Nanobody variants against an RNA-binding S4 domain-containing protein

The target, an RNA-binding S4 domain-containing protein from Eubacteriales Family XIII. Incertae Sedis: MDKQQLLSGRVSDLSRQCWNGDYLTHTNFLSASELADFFQMAGHQHSPGLSTFNGTPYVVYGGRSNFDRGIVFFLPSYMTASQLISDEASGQGEIQLVLAEPVNSKYADPLTHRDYLGAMMNLGIERNLIGDILVDSETGRACIFCTGEGSRVIAGELVQVKHTTIKCRIIPPDQCDIAESTRKITGTVASLRLDSILTTVWNMSRGKAQALIQGEKVTVNGRLITSSSFEPGENDRISVRGFGKFVFLGVEGSTRKGRLKVIISLFI

The starting nanobody, or binder: QLQLVESGGGLVQAGGSLRLSCTASGSYFVMGWFRQGPGKEREFVAYIIEFFNLTYYADSVKGRFTISRDNAKNTLYLQMNSLKSEDTAVYYCAASFAFGDFMDVWGKGTRVTVSS

Backbone model:
């Protein structure tokens, strides 16, 4: 059974349970690709004012204004989408926020998203308990969106990232004080190929870029792309496992030799 | 404060085109356009789920209207072509932090009048 079939079965069961029992049901955190698959399965028909899956109303939310990972909530008859979001944002629902920070910032390592995620994975915490992770590169502080179960495990067990001692506390999601940072990257390419864009962003070989793409490590707007010659469109969001994510902002012009000037917003 | 500011409305002949703009002060999961015609309830026109670059249109505007986003300017557009008298309405920009049957923030609207 492939990953899409497993997701389809899970959301079908959850939506039916909500409908039959008239109580809130929900997934754990879904990846961007799982969310893309869910939106495709749910469809958006002629009546967009009614967002249902198999007749059951739903909301997709990740605890913050522009999330990559989110939860699908199926709503009982007595609950509005607005009430759900209010409860979730204030910490009264399933989504919790763990604020993790170095005990002594003077001696802290420079900590990254990868460092925090790696530390949590080494603790055996399932990825689907964890939503977005926002790291302040200046201070090493992180805001970790997670499920209630995830928050208890992280707050109780995450005490070290790299060589840095960490303290954690659970706070409401709407009190997150870390914003994503980006850096503009410009470069030139002979043609708009995904492999060429990746070499520009992270200064890797063409062969490495092709291996990542063909090895199913690259998504565009949440969908897996395995063609190295894929041409990104303006504002496409590209994610590469093990490297990071960026937005392809487009082409600003060409050189006198006909190469394309590309602009990229890299998340750091 | 989260704000949405529309512009680009006006008077246009049937068959003509207009481009509406909406400038946002914040970041959202979904943005879209709604409209309210004379004596009618507000209705969905189009929305975009930015992260997935996914667009959706009401049947009455498919093929004639195009929604798009310029992230550098934090601006949402609605390109309206082949306008009809029934497209006459106040057009509202709207945005939400979640996907569902609601919008968290609404603009004040911009009036579009299509004359025959």
């Amino acid at each position: 059974m492939d990953k899409q079939q497993l997701l389809s079965g899970r959301v079908s069961d959850l939506s039916r349970q909500c409908w039959n029992g008239d109580y809130l049901t929900h997934t754990n955190f879904l990846s961007a690709s799982e969310l893309a698959d869910f939106f495709q399965m749910a469809g958006h028909q002629h009546s967009p004012g009614l967002s249902t899956f198999n007749g059951t109303p739903y909301v997709v939310y990740g605890g913050r204004s522009n999330f990559d990972r989110g939860i699908v909530f199926f709503l009982p008859s007595y609950m509005t989408a607005s009430q759900l979001i209010s409860d979730e944002a204030s910490g009264q629902g399933e989504i919790q926020l763990v604020l993790a920070e170095p005990v002594n910032s003077k001696y802290a390592d420079p900590l990254t998203h990868r460092d925090y995620l790696g530390a949590m994975m080494n603790l055996g915490i399932e990825r689907n308990l964890i939503g977005d992770i926002l790291v302040d590169s200046e201070t090493g502080r992180a805001c970790i969106f997670c499920t209630g179960e995830g928050s208890r495990v992280i707050a109780g067990e995450l005490v070290q990232v790299k060589h840095t001692t960490i303290k954690c506390r659970i706070i409401p999601p709407d009190q997150c004080d870390i914003a994503e940072s980006t850096r503009k990257i410009t470069g030139t390419v002979a043609s708009l190929r995904l492999d060429s864009i990746l070499t520009t962003v992270w200064n890797m070989s063409r062969g490495k870029a092709q291996a990542l793409i063909q090895g199913e490590k690259v998504t565009v707007n949440g969908r897996l792309i395995t063609s190295s010659s894929f041409e990104p469109g303006e504002n496409d969001r590209i994610s590469v496992r093990g490297f990071g994510k960026f937005v392809f902002l487009g082409v600003e012009g060409s050189t006198r030799k006909g190469r394309l000037k590309v602009i990229i917003s890299l998340f750091i | 404060q989260l704000q949405l500011v529309e512009s680009g409305g006006g008077l246009v002949q049937a068959g003509g085109s207009l481009r509406l703009s909406c400038t946002a002060s914040g970041s959202y999961f979904v943005m879209g356009w709604f409209r309210q015609g004379p004596g009618k309830e507000r209705e969905f026109v189009a929305y975009i789920i930015e992260f997935f670059n996914l667009t959706y249109y009401a049947d009455s505007v498919k093929g004639r209207f195009t929604i798009s986003r310029d992230n550098a300017k934090n601006t949402l557009y609605l390109q309206m072509n082949s306008l009809k008298s029934e497209d006459t309405a106040v057009y509202y920009c709207a945005a939400s932090f979640a996907f569902g049957d609601f919008m968290d923030v609404w603009g004040k609207g911009t009036r579009v009048t299509v004359s025959s």

The target site spans helix residues such as A32, F39 and I85, strand residues including Y58 to Y61 and R237, and loops including R64 to D68. Numbering is sequential along each chain, with no antibody scheme. All structures and outcomes are computed, so every change in binding is a prediction rather than a measurement.

Q: Round 1 tests G100L on the starting design. This CDR3 glycine only grazes target S51 and Y58. How does leucine fare?

A: It ranks lower and is dropped. No reliable bound arrangement emerges, so crowding by leucine is only a guess.

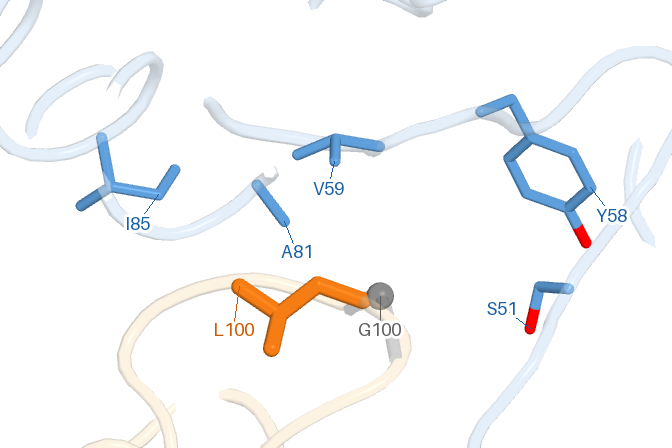
G100L near target Y58, V59 and I85, with the old side chain gray, the new one orange and target residues blue. These views use one predicted model apiece and draw its polar contacts as dashes; a bond that most other predictions lack is treated as absent in the text.

Q: In CDR2, binder I49 rests against target F39. What does I49F do?

A: It is predicted to weaken binding. The ring still meets target F39, and binder E50 gains a salt bridge to target R237, but a contact with target A32 and a hydrogen bond to target N235 disappear. The extra bulk may shift the binder.

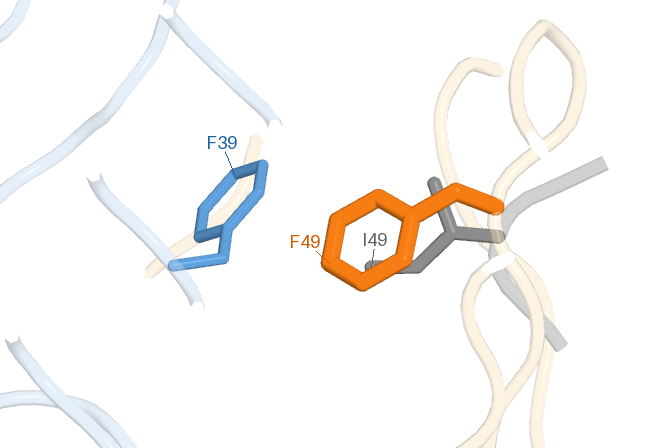
I49F beside target F39.

Q: Binder A98, in CDR3, sits against target Y61 and I85. What follows from A98D?

A: The variant ranks far lower and has no dependable pose. Burying a charge against these hydrophobic side chains is probably costly.

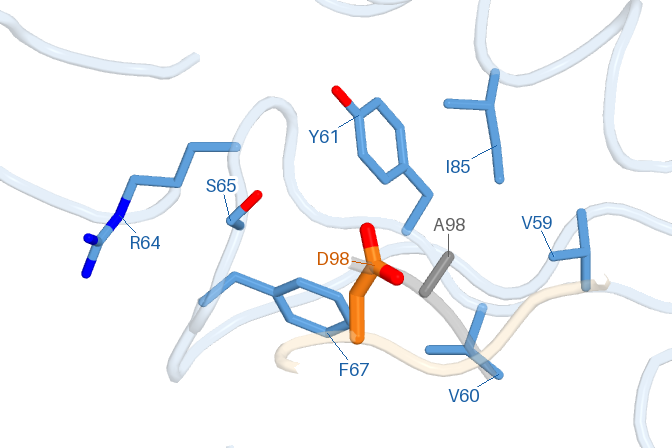
A98D with target V59, Y61 and I85.

Q: Binder Y28, in CDR1, brushes target S65 and N66. How does Y28A compare?

A: It outperforms the start in silico and becomes the current lead. Alanine touches the same residues just as lightly, so the contacts leave the gain unexplained.

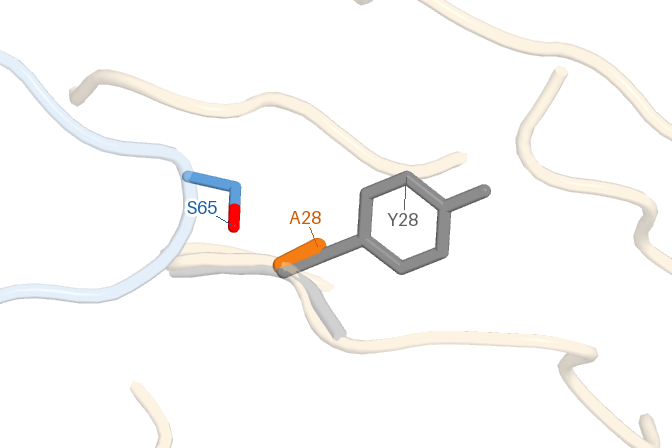
Y28A near target S65.

Q: Round 5 pairs V30T with G100S. Binder V30 has no persistent target contact, while G100 skims target P48, Y58 and V59. What happens?

A: The pair ranks higher, and both replacements join the current lead. Binder T30 makes no lasting contact, but S100 settles against target V59. Elsewhere, binder E50 forms a salt bridge to target R237, and binder F99 and D101 gain packing against target V60 and L50, respectively. Serine may steady CDR3, though neither replacement can be credited alone.

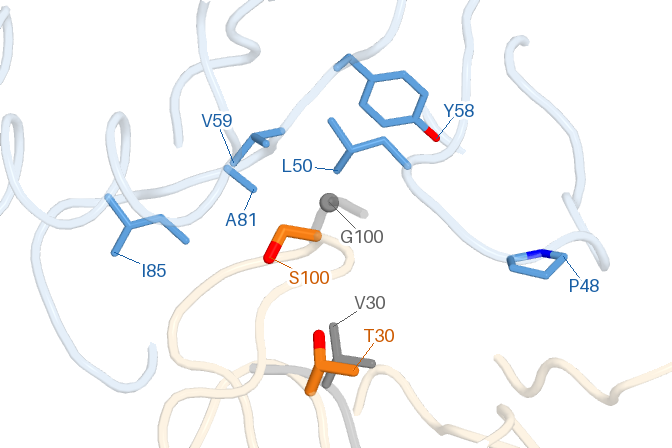
The V30T and G100S variant, with target Y58, V59 and I85.

Q: Binder S100 now lies against target V59. What is the effect of S100T?

A: The ranking is about level, so serine stays. Threonine reaches target I85 as well as V59, and binder A72 meets target L249. An extra methyl group apparently fits without helping.

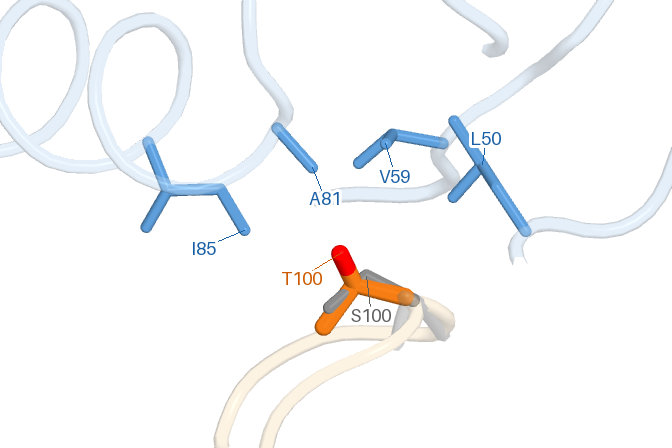
S100T with target V59 and I85.

Q: Binder F97, in CDR3, leans on target S65. How does F97N do?

A: It underperforms in silico. Asparagine still touches target S65, but the backbone hydrogen bond from binder S27 to that residue goes, as does the binder's E50 salt bridge. The ring may help position the neighbouring loops.

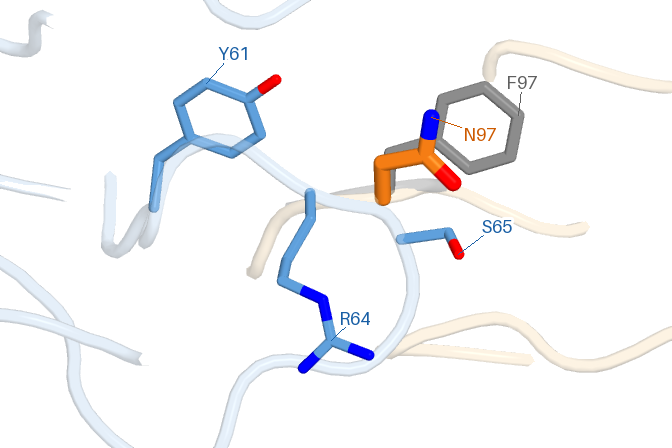
F97N near target Y61, R64 and S65.

Q: Binder E50, in CDR2, pairs its charge with target R237. What comes of E50L?

A: This variant is less likely to bind, by the model. Leucine finds no stable partner, although binder Y47 picks up target P48. Losing the salt bridge is a plausible cause.

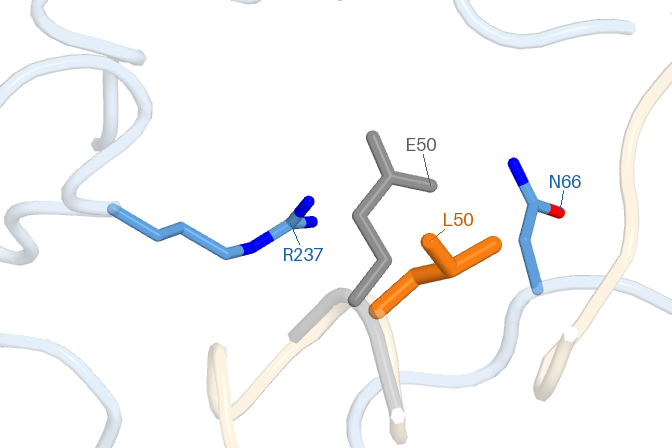
E50L with target N66 and R237.

Q: Binder F52, also in CDR2, covers target A32, L35, A36, F39 and G222. Where does F52R rank?

A: It ranks lower. Arginine hydrogen-bonds to the backbone of target A32 but packs against only A32 and L35, and binder F51 loses target D68. A flexible, charged side chain probably suits this nonpolar helix face poorly.

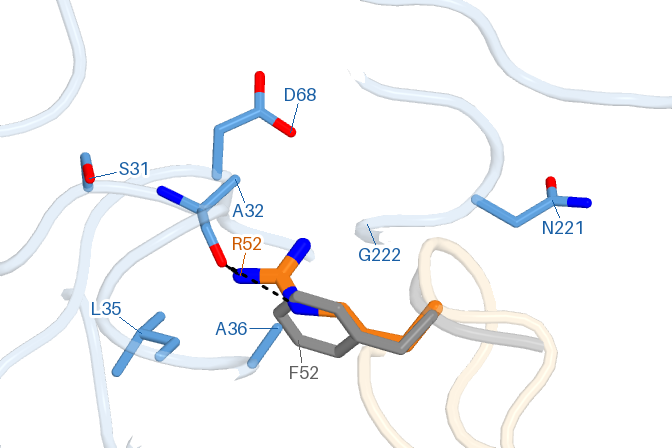
F52R with target A32, L35 and A36.

Q: Late in CDR3, binder D104 makes glancing contact with target I85. What does reversing its charge with D104R do?

A: The replacement is predicted to weaken binding. Arginine's contact with target I85 is equally faint, and binder E50 loses its salt bridge. Local contacts offer no explanation, so the effect may be indirect.

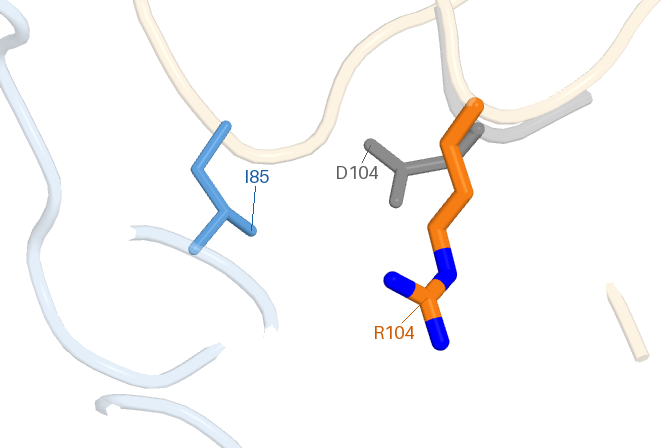
D104R near target I85.

Q: Binder F51, in CDR2, presses against target A32, D68 and R237. How does F51N fare?

A: It is predicted to strengthen binding and enters the current lead. Asparagine hydrogen-bonds to target N66, D68, R237 and the F67 backbone, while still lying against R237. This network probably suits the polar pocket better than a ring does, even though the binder's E50 salt bridge is lost.

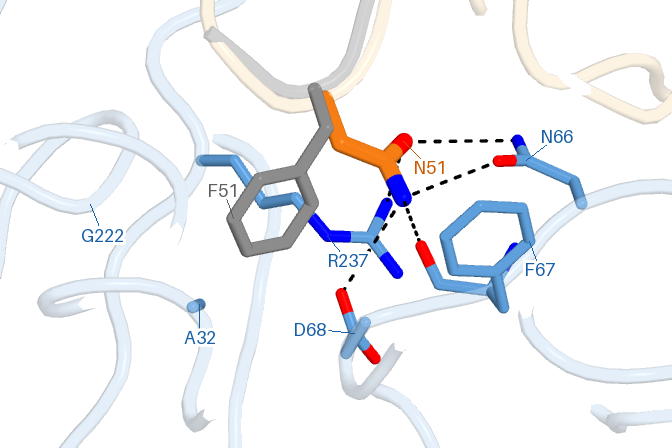
F51N among target N66, F67, D68 and R237.

Q: Binder D101, in CDR3, touches target G49. What results from D101Y?

A: The variant underperforms the current lead in silico. Tyrosine keeps target G49 and adds L50 and A81, while binder A28 gains a backbone hydrogen bond to target N66. These additions do not account for the decline.

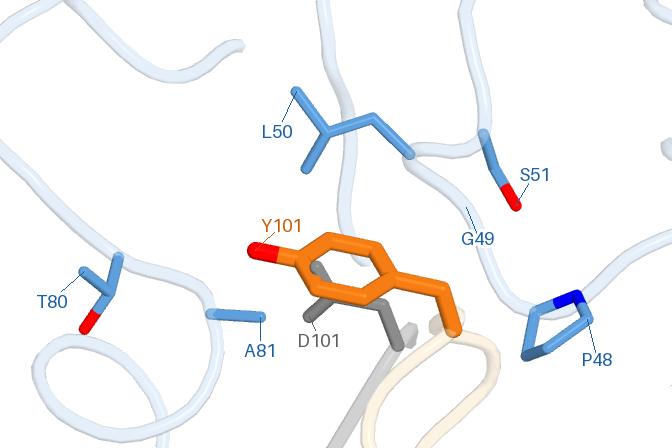
D101Y with target G49, L50 and A81.

Q: Binder Y47, at the edge of CDR2, has no consistent contact with the target. What does Y47A change?

A: Predicted binding is about the same, and tyrosine is retained. Binder A47 and F99 now meet target P48, and other binder residues reach target S47 and L249, apparently without net benefit.

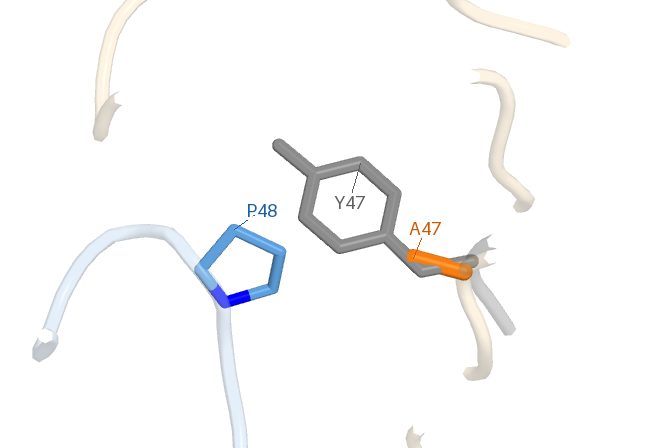
Y47A beside target P48.

Q: Round 14 tests A98L, where the binder's alanine still abuts target Y61 and I85. How does leucine compare?

A: It is far less likely to bind, by the model. Leucine keeps both partners and adds target V59, but binder S27 loses a hydrogen bond to target N66. Together with A98D, this suggests room for only a small side chain.

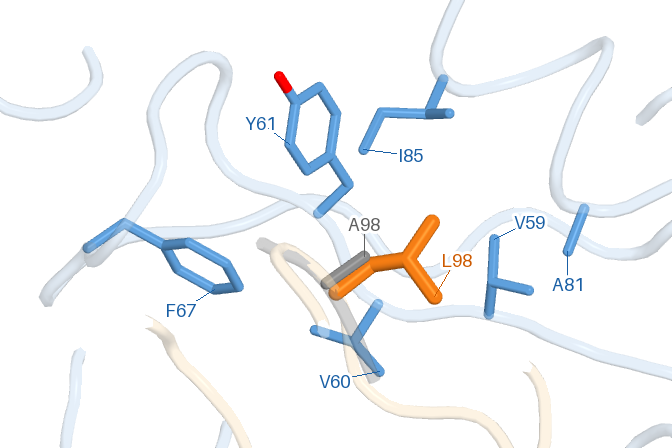
A98L with target V59, Y61 and I85.

Q: Binder F52 still spans target A32, L35, A36, F39 and G222. What about F52H?

A: It ranks about equally, so phenylalanine stays. Histidine holds target A32, L35 and A36, gives up F39 and G222, and hydrogen-bonds to the target N221 backbone. A flat ring seems to preserve enough packing, with the new bond perhaps offsetting the rest.

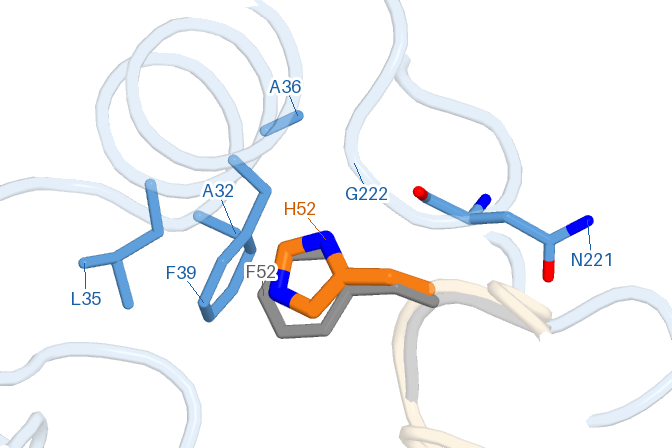
F52H with target A32, L35, A36 and N221.

Q: Binder F99, in CDR3, nestles against target F39, Y58 and V60, and shares a backbone-to-backbone hydrogen bond with V60. How does F99W do?

A: It performs about as well in silico and is not adopted. Tryptophan keeps these interactions and adds a hydrogen bond to target S51. The pocket appears to accept either aromatic.

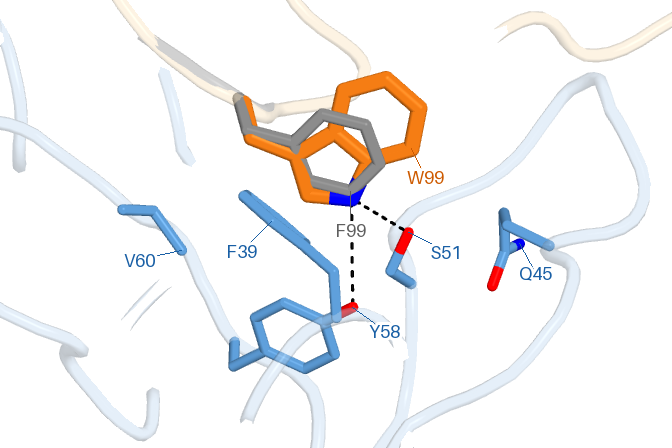
F99W with target F39, S51, Y58 and V60.

Q: Round 17 combines Y47W and D101Y. Binder Y47 lacks a regular partner, and D101 touches target G49. What is the outcome?

A: The pair ranks lower. Both new rings meet target P48, and binder Y101 also contacts target G49 and A81, hydrogen-bonding to the latter's backbone. Binder S27 loses its hydrogen bond to target N66. D101Y also ranks lower alone and may be responsible, while the share of Y47W is unknown.

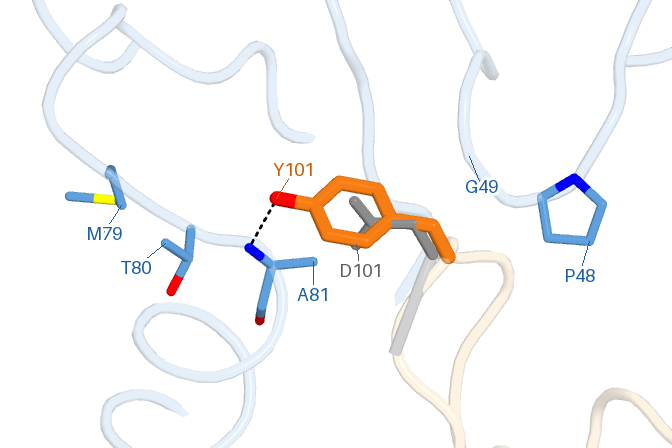
D101Y in the double variant, with target P48, G49 and A81.

The best design of the series carries Y28A, V30T, F51N and G100S. It ranks far higher than the start, and its interface is predicted with confidence.

Its sequence: QLQLVESGGGLVQAGGSLRLSCTASGSAFTMGWFRQGPGKEREFVAYIIENFNLTYYADSVKGRFTISRDNAKNTLYLQMNSLKSEDTAVYYCAASFAFSDFMDVWGKGTRVTVSS

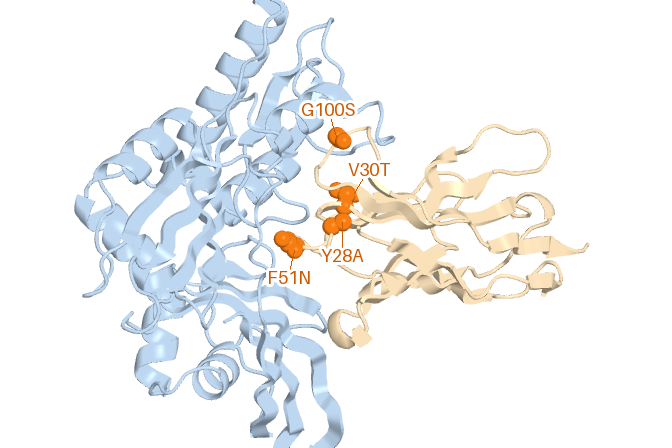
The whole final complex, with the target pale blue, the binder pale orange and side chains that differ from the start as orange spheres.

Against this target, the predictions favor rings on the nonpolar surfaces and hydrogen bonding in the polar pocket. Binder position 52 takes phenylalanine or histidine against the target helix around L35, and position 99 takes phenylalanine or tryptophan beside target F39, Y58 and V60. Asparagine at binder position 51 engages target N66 to D68 and R237. Backbone hydrogen bonds from binder F29 and F99 to target S65 and V60, and contacts from binder R69 and N71 to target N235, also support the modelled interface.

Elsewhere on the binder, the predictions favor alanine at 98, serine or threonine at 100 (tested alongside T30), alanine over tyrosine at 28, and keeping I49, E50, F97, D101 and D104. They disfavor arginine at 52, leucine at 100 and, most strongly, aspartate or leucine at 98. Extra contacts alone are a poor guide to predicted binding.